# Side-chain edits in a minibinder against a SnoaL-like polyketide cyclase

The site on this SnoaL-like polyketide cyclase posed a problem of mixed chemistry. Its helices and loops presented leucine, isoleucine and phenylalanine side chains alongside charged and polar groups, so a binder had to cover nonpolar surface while leaving each nearby charge with a partner or with access to water.

The target sequence was: MRNPVDLAYLFADIMNSHNAGHFVELFTEDYVNHNAFAEPGRAGLIKLMGHWFDTLSDTKVTVEDALTAGDRVVGRYTYRARHTGPFLGIPASGAEITIRSIDIWRFEDDKFVEHWDELNTLDAFQQLGAIPKQLGPRQASHPI

The starting design, a 94-residue minibinder, was: SYEYLAVFKFGNLVAIIVRGNVVPLFVKEEDGKIAVYAEGFGLSPEDAEAAGLKLTFESKEEFAEKLEELLEELEELETKEEIFKAIKEFFKNN

Predicted starting complex, target first:
Amino acid sequence: MRNPVDLAYLFADIMNSHNAGHFVELFTEDYVNHNAFAEPGRAGLIKLMGHWFDTLSDTKVTVEDALTAGDRVVGRYTYRARHTGPFLGIPASGAEITIRSIDIWRFEDDKFVEHWDELNTLDAFQQLGAIPKQLGPRQASHPI
Amino acid sequence: SYEYLAVFKFGNLVAIIVRGNVVPLFVKEEDGKIAVYAEGFGLSPEDAEAAGLKLTFESKEEFAEKLEELLEELEELETKEEIFKAIKEFFKNN
């Protein structure tokens, strides 16, 4: 039987391979993702990660922590990449970006079946220049 | 932090910041109307449309009115789950 924390490292290994198709080894087809912006299932994950690799080049994922409790695995990750494609509608800047996440998965039979995450999303938008580093008070209504 | 709400525009990105959460919307003119897509982290506008996360408004004024209604609702919400549920309902009901 595989040590459950190895699944957190396998996730990073697959990310570092830059081949989203390899997620078939780690995720069940009908896995449940609680990230509201991801398309459902393993197919949604593969599609999301494919776009990640297409727009954030040279992605390197470092495992900062890997923990397990019961049927849960927790991974704490740092993602470093270069912004080389249109990411979130933001034209490529060539800048290096750092994203951090804490991911909780439920696993069955050495595969992930359910997922929750939190990321430093605000900081990422600030690194890309789309949100200012200093946030002011609520802006008055502004025609979009 | 519990009362902070802001809207930032960067090109076609409209980013709503509410209680430390970022809700990115992709907004552009299409066929003389205003198209709005929900964009997740790493998700392209084309993928948002394919997922059914697209709205169309007849004008900037109509979009601005609906956006203001959404912002008023978001101001009353406390959790990430409540906020993203409200965003889903926005796309469902408009």
């Amino acid at each position: 039987m595989r040590n459950p924390v190895d699944l957190a490292y396998l996730f990073a290994d697959i990310m570092n391979s830059h081949n989203a198709g390899h997620f078939v080894e780690l995720f069940t087809e009908d896995y449940v993702n609680h990230n509201a912006f991801a398309e459902p299932g393993r197919a949604g994950l593969i599609k999301l990660m494919g776009h990640w690799f297409d727009t954030l080049s040279d992605t390197k994922v470092t495992v900062e922590d890997a923990l397990t409790a019961g049927d849960r695995v927790v991974g704490r990750y740092t993602y470093r990449a270069r912004h080389t494609g249109p990411f979130l509608g933001i034209p490529a800047s060539g800048a290096e970006i750092t994203i951090r996440s804490i991911d909780i998965w439920r696993f069955e039979d050495d595969k992930f079946v359910e997922h929750w995450d939190e990321l430093n999303t605000l900081d990422a938008f600030q690194q890309l220049g789309a949100i200012p580093k200093q946030l002011g008070p609520r802006q008055a209504s502004h025609p979009i | 932090s519990y009362e902070y709400l802001a809207v930032f525009k960067f090109g076609n990105l409209v980013a709503i910041i509410v209680r430390g959460n970022v809700v990115p919307l992709f907004v552009k003119e299409e066929d003389g109307k205003i198209a709005v897509y929900a964009e997740g982290f790493g998700l392209s506008p084309e993928d948002a449309e394919a997922a059914g996360l697209k709205l169309t408004f007849e004008s900037k004024e109509e979009f601005a009115e609906k956006l203001e209604e959404l912002l008023e609702e978001l101001e009353e919400l406390e959790t990430k789950e409540e906020i993203f549920k409200a965003i889903k309902e926005f796309f469902k009901n408009n």

All structures and binding outcomes described here were computed, and none was measured. Each mutant was built from and compared with the template, meaning the best design up to that point. Edits always refer to binder residues.

## P24N/E39V

In the binder, P24 on strand 3 rested against target F125, and E39 on strand 4 grazed target F37, L88 and G89. In the prediction, P24N/E39V appeared detrimental to binding, and the starting design remained the template. The mutant could not be placed reliably on the target. A polar amide may have suited F125 less well than the proline ring, but neither edit was tested alone.

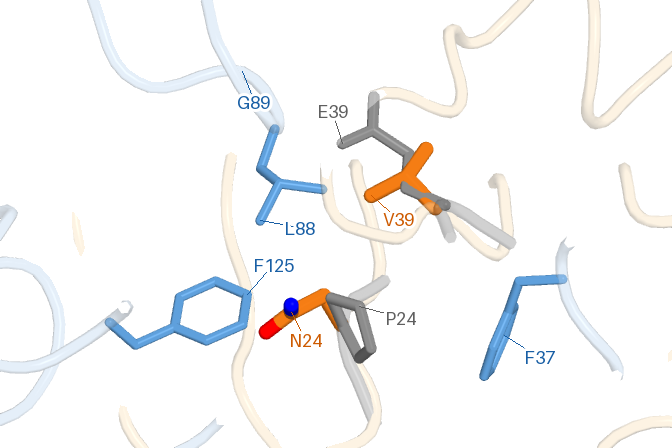
E39V and P24N are overlaid on the template's pose near target F37, L88, G89 and F125, with old side chains gray, new ones orange and target residues blue. Dashes in these pictures mark polar contacts in a single prediction; the text goes by what most predictions agree on, which may be fewer bonds.

## E75I/K80Y

Binder E75 on helix 2 formed a salt bridge with target R138, while K80 on helix 3 lay against target E118 and paired with its charge. According to the model, E75I/K80Y likely disfavored complex formation, and it was dropped. No dependable bound structure emerged. Neither replacement carried a charge, so the loss of both salt bridges was a plausible cause.

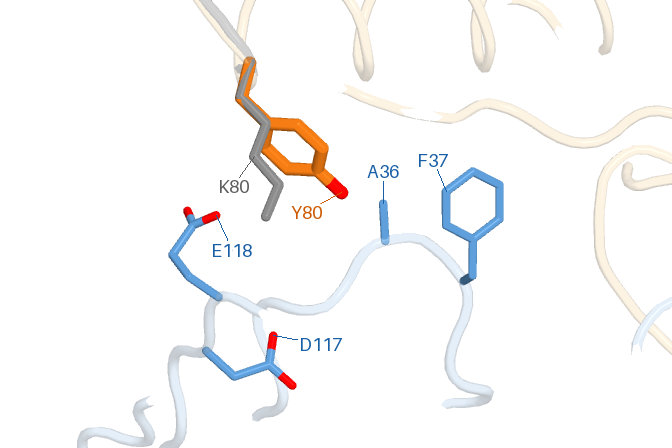
K80Y is superimposed on the template's pose beside target A36, F37, D117 and E118.

## K80R

This edit exchanged the lysine paired with target E118 for another cation. Taken on its own, K80R appeared to disfavor predicted binding and was not kept. The binding mode was uncertain, leaving the arginine's contacts unknown. Positive charge alone was evidently insufficient, perhaps because the broad guanidinium group fitted less well than lysine's compact amine.

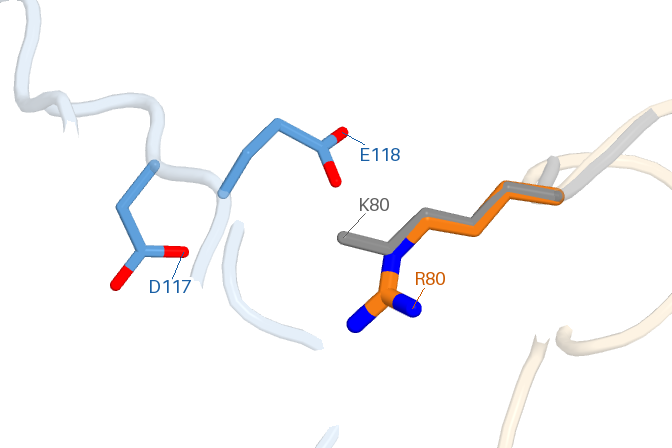
K80R is overlaid on the template's pose with target D117 and E118.

## V22W/D47L

Binder V22 on strand 3 sat among target T121, L122, F125 and I131. D47 on helix 1 formed a salt bridge with target K47, close to the like charge of target E39. Predicted affinity after V22W/D47L stood below that of the template, which was retained. No trustworthy complex was obtained. Tryptophan may have overfilled the valine's space, while leucine would have removed an attraction along with the repulsion.

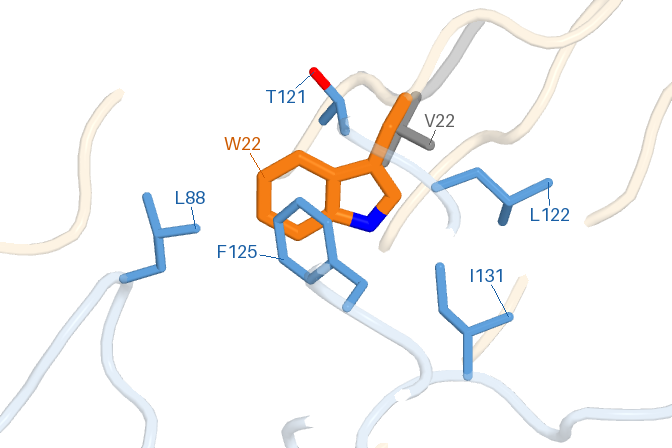
V22W is shown in the template's pose among target L88, T121, L122, F125 and I131.

## F41L/L67K

Binder loop residue F41 contacted target F87, L88, I99 and L119, and L67 on helix 2 met target I144. With F41L/L67K, modelled binding came out weaker than for the template, and the pair was set aside. The new contacts could not be assigned. A charge beside I144 or altered loop packing could have been responsible.

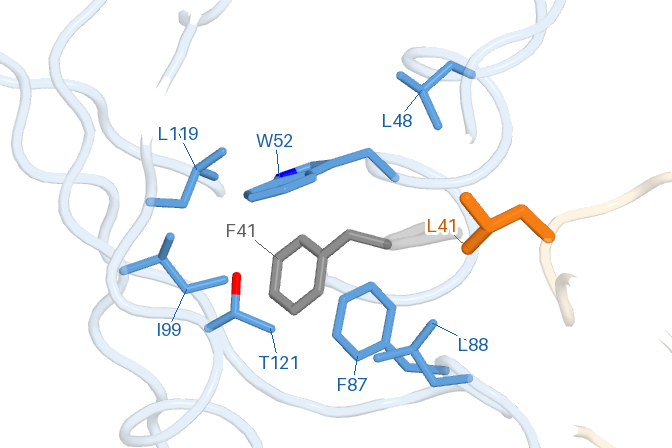
F41L is overlaid on the template's pose near target F87, L88, I99 and L119.

## I17F/F41P

Binder I17 on strand 2 touched target L122, I131 and L135, while F41 occupied the patch around target F87. Applied to this binder, I17F/F41P was predicted to be detrimental to binding the target and was discarded. Its placement remained unresolved. Phenylalanine may have crowded position 17, and proline may have distorted the loop while offering less surface.

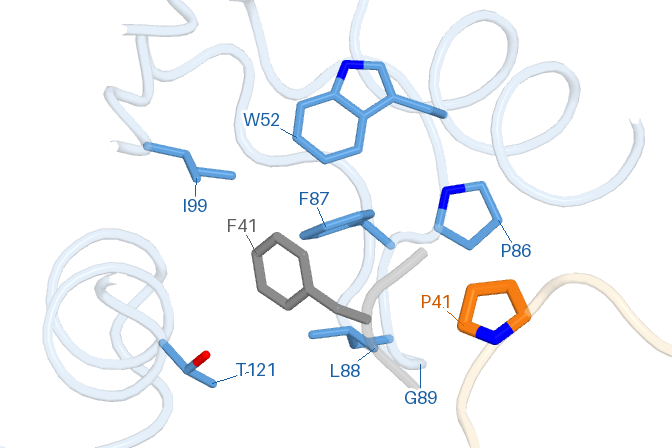
F41P is shown in the template's pose near target W52, F87, L88 and I99.

## L13R/F41Y

Binder L13 on strand 2 lay against target I90 and F125, and F41 had similarly nonpolar partners. L13R/F41Y appeared detrimental to computed binding, so the template stood. The model settled on no reliable arrangement. Both edits brought polar groups to hydrophobic surface, where shedding water was probably costly.

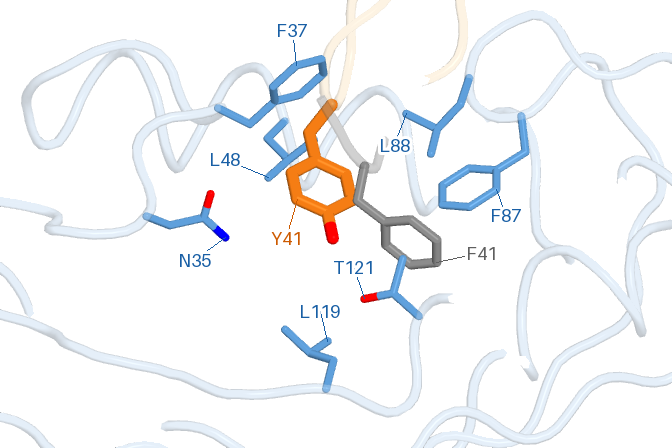
F41Y is shown with target F37, L48, F87, L88 and L119.

## F10Y/V22K

Binder F10 on strand 1 contacted target A130, and V22 faced the cluster around target L122 and F125. F10Y/V22K likely disfavored complex formation in the model and was not adopted. No bound geometry could be trusted. Burying a lysine seemed a greater liability than adding a hydroxyl, although the two effects were not separated.

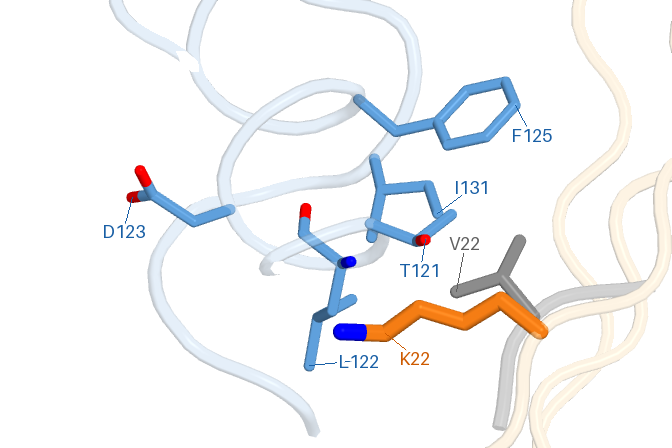
V22K is superimposed on the template's pose among target T121, L122, D123, F125 and I131.

## G42N/F84Y

Binder loop residue G42 lightly brushed target L48, H51, F87 and L88, while F84 on helix 3 leaned on target A36 and F37. Taken as a pair, G42N/F84Y appeared to disfavor predicted binding and was left out. The complex was too uncertain to explain this. The loop may have needed glycine's small size, or the tyrosine hydroxyl may have lacked a partner.

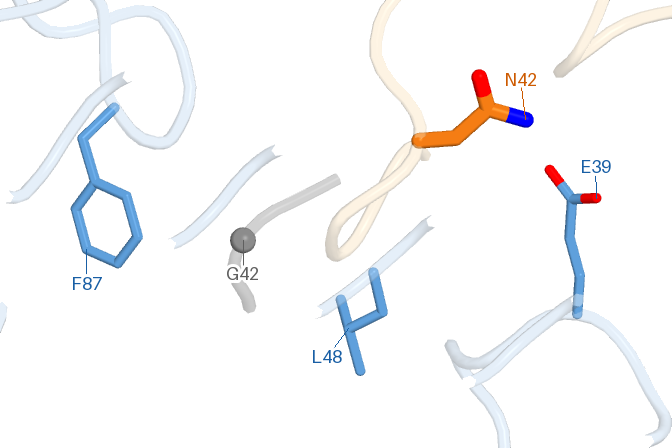
G42N is overlaid on the template's pose near target E39, L48 and F87.

## A6Y

Binder A6 on strand 1 had no consistent contact with the target. Predicted affinity after A6Y stood above that of the template, and this mutant became the new template. Y6 packed against target L135 and R138. Elsewhere, binder E3 gained a backbone hydrogen bond to target R138 and F41 reached target L48, while I17 lost target L135. The larger ring probably helped by spanning a gap that alanine's methyl group could not.

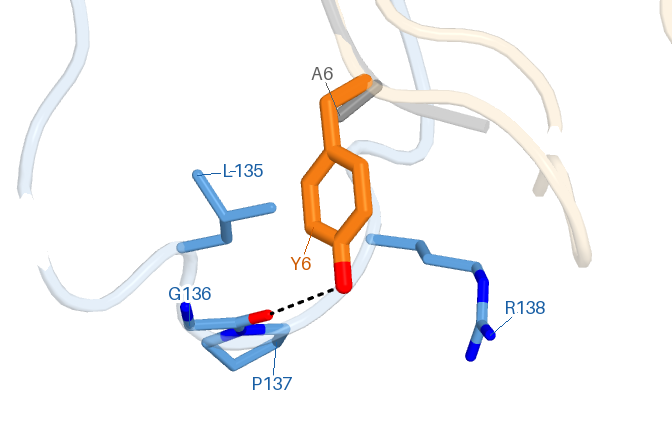
A6Y is shown beside target L135, G136, P137 and R138.

## E39L/F41L

In the new template, binder E39 only skimmed target F37, and F41 rested on target L48 and L88. With E39L/F41L, computed binding came out stronger than for the template, and both edits were carried forward. L39 packed against target L88, and L41 met target W52, F87, L88 and L119. The binder's E3 hydrogen bond disappeared, as did contacts from I17 to target L122 and from F26 to target L88.

Replacing a carboxylate beside hydrophobic surface plausibly helped. F41L had now appeared in both a losing and a winning pair, so its effect could not be separated from the accompanying edit or the background.

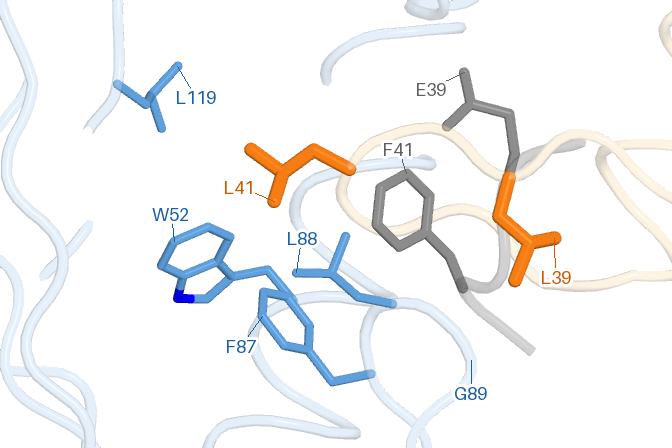
F41L and E39L are shown near target W52, F87, L88, G89 and L119, with the old binder laid onto the new pose.

## S44E

Binder loop residue S44 made only glancing contact with target H51. Applied to this binder, S44E was predicted to be roughly neutral for binding the target, and serine was kept. E44 packed against H51 and hydrogen-bonded to it, while binder A38 and L43 gained contacts with target F37 and L48, respectively. These additions brought no clear benefit, possibly because desolvating and ordering the glutamate offset them.

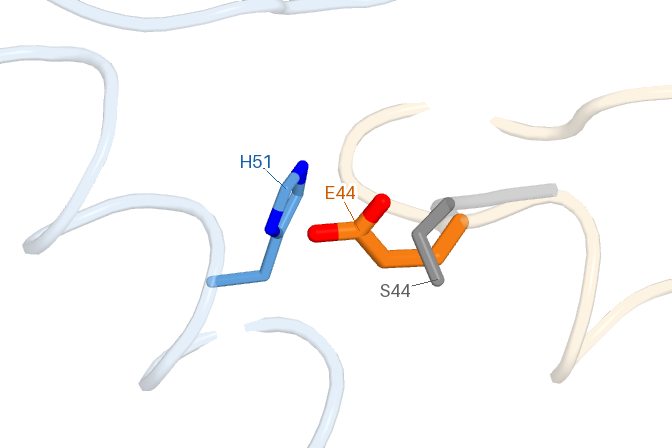
S44E is shown next to target H51.

## I17V/L41F

Binder I17 now touched target I131, and L41 contacted target W52, F87, L88 and L119. I17V/L41F appeared beneficial to predicted binding and became the template, restoring the original phenylalanine. V17 met target L122, F41 packed against target L119, and binder K9 gained target I144. Position 41 had fewer partners than before, so the contacts did not readily explain the gain. The smaller valine may have let the sheet settle more favorably, but that edit was not isolated.

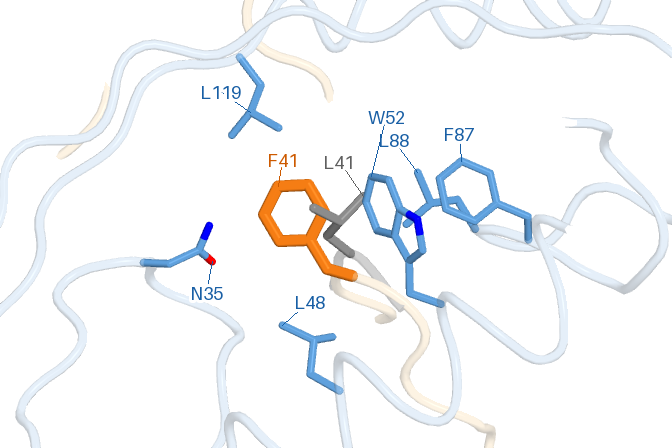
L41F is shown among target N35, L48, W52, F87, L88 and L119.

## F8G/V17L

Binder F8 on strand 1 covered target I131, P132 and L135, and V17 touched target L122. By prediction, F8G/V17L likely disfavored complex formation by a wide margin, and it was rejected. G8 made no stable contact, L17 still met L122, and binder K9 lost target I144. Removal of the aromatic ring was the most evident explanation, although the larger residue at position 17 could have contributed.

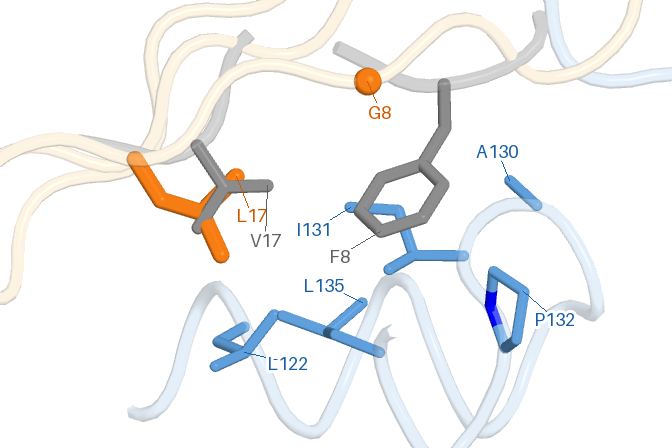
F8G and V17L are shown with target L122, A130, I131, P132 and L135.

## L5E/A15G

Binder L5 on strand 1 had no persistent target contact, whereas A15 on strand 2 touched target I131. Taken together, the edits in L5E/A15G appeared to disfavor modelled binding strongly, and neither was kept. Neither new residue engaged the target steadily, and binder F8 lost target P132 and L135. Glycine is a poor strand former and glutamate cannot replace leucine's nonpolar packing, so the edits may have unsettled the sheet supporting F8.

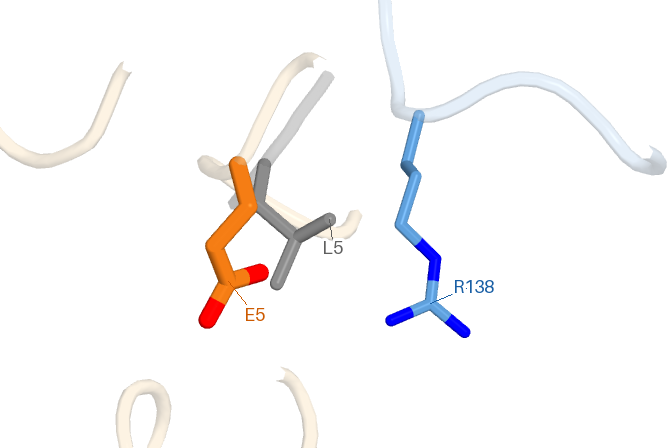
L5E is shown with target R138.

## V17M/V22M

Binder V17 and V22 shared target L122, and V22 also contacted target T121, F125 and I131. Computed affinity after V17M/V22M stood far below that of the template, so both valines stayed. M17 kept L122, while M22 lost it but held its other partners. Binder A15 lost target I131, and F41 gained target T121. The long, flexible methionines probably fitted this closely packed region less well than compact, β-branched valines.

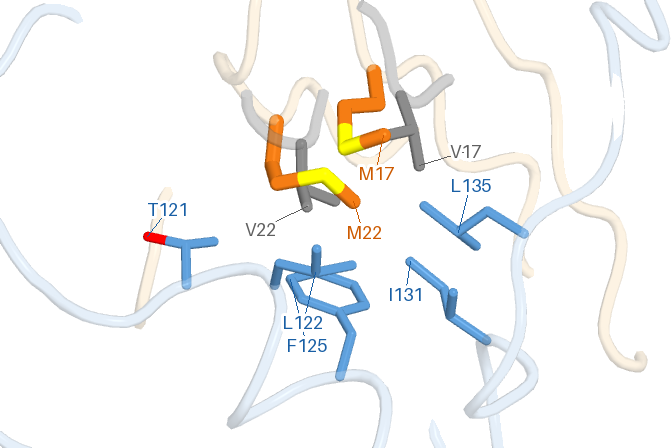
V22M and V17M are shown against target T121, L122, F125, I131 and L135.

## L43F/S44H

In the binder loop, L43 grazed target F37 and L48, and S44 grazed target H51. With L43F/S44H, predicted binding came out weaker than for the template, which was unchanged. F43 packed against target W52, F87 and L88, while H44 lay on target H51 and hydrogen-bonded to target T55. However, binder F63 and L67 lost target I144 and P143, respectively. The bulkier loop may have gained local contacts at the expense of helix 2.

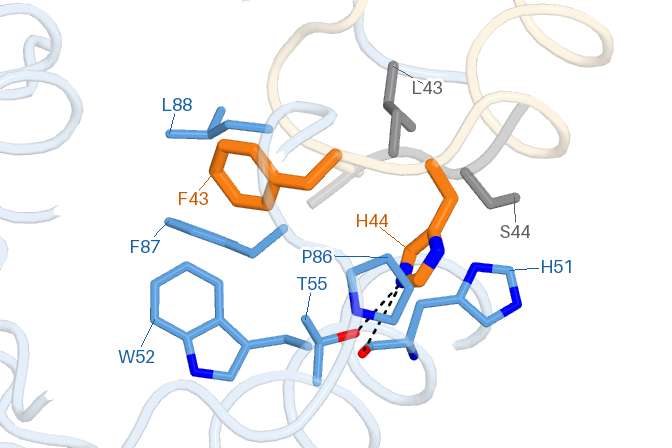
L43F and S44H are shown near target H51, W52, T55, F87 and L88, with the old binder laid onto the new pose.

## A6Y/I17V/E39L and the preferences of the site

The best design overall was the template produced by I17V/L41F. It differed from the start by A6Y/I17V/E39L, was predicted to bind far better, and had a confidently modelled interface.

Its sequence was: SYEYLYVFKFGNLVAIVVRGNVVPLFVKEEDGKIAVYALGFGLSPEDAEAAGLKLTFESKEEFAEKLEELLEELEELETKEEIFKAIKEFFKNN

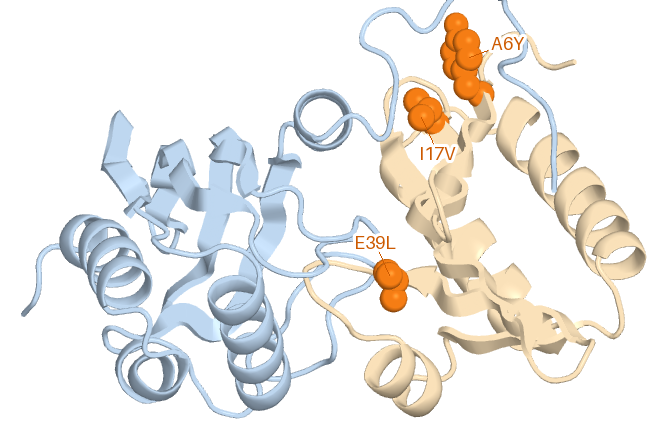
The whole final complex is shown with the target pale blue, the binder pale orange and the side chains that differ from the start as orange spheres.

The predictions favored a hydrophobic sheet face with side chains matched in size to the target surface. Aromatic Y6, F8 and F10 on binder strand 1 covered the target loop from G129 to L135. Compact A15, V17 and V22 fitted the region around target L122 and I131, while binder L13 and P24 met target F125. Nonpolar L39 contacted target L88 and F41 contacted target L119, although leucine at position 41 also featured in an improved mutant.

Around this core, the favored design paired binder K80 with target E118 and binder D47 with target K47. It kept G42, with a backbone hydrogen bond to target H51, and placed F84 on target A36 and F37, with binder F63 and L67 on target I144 and P143.

The predictions argued against replacing K80, even with arginine. With the caution that the evidence came from paired edits, they also disfavored long or bulky residues at binder positions 17 and 22, glycine at positions 8 and 15, and charged or polar groups facing the hydrophobic patches. Extra contacts from positions 43 and 44 brought no predicted gain, so the preferred binder added nonpolar packing where there was room while keeping the rest of the interface seated.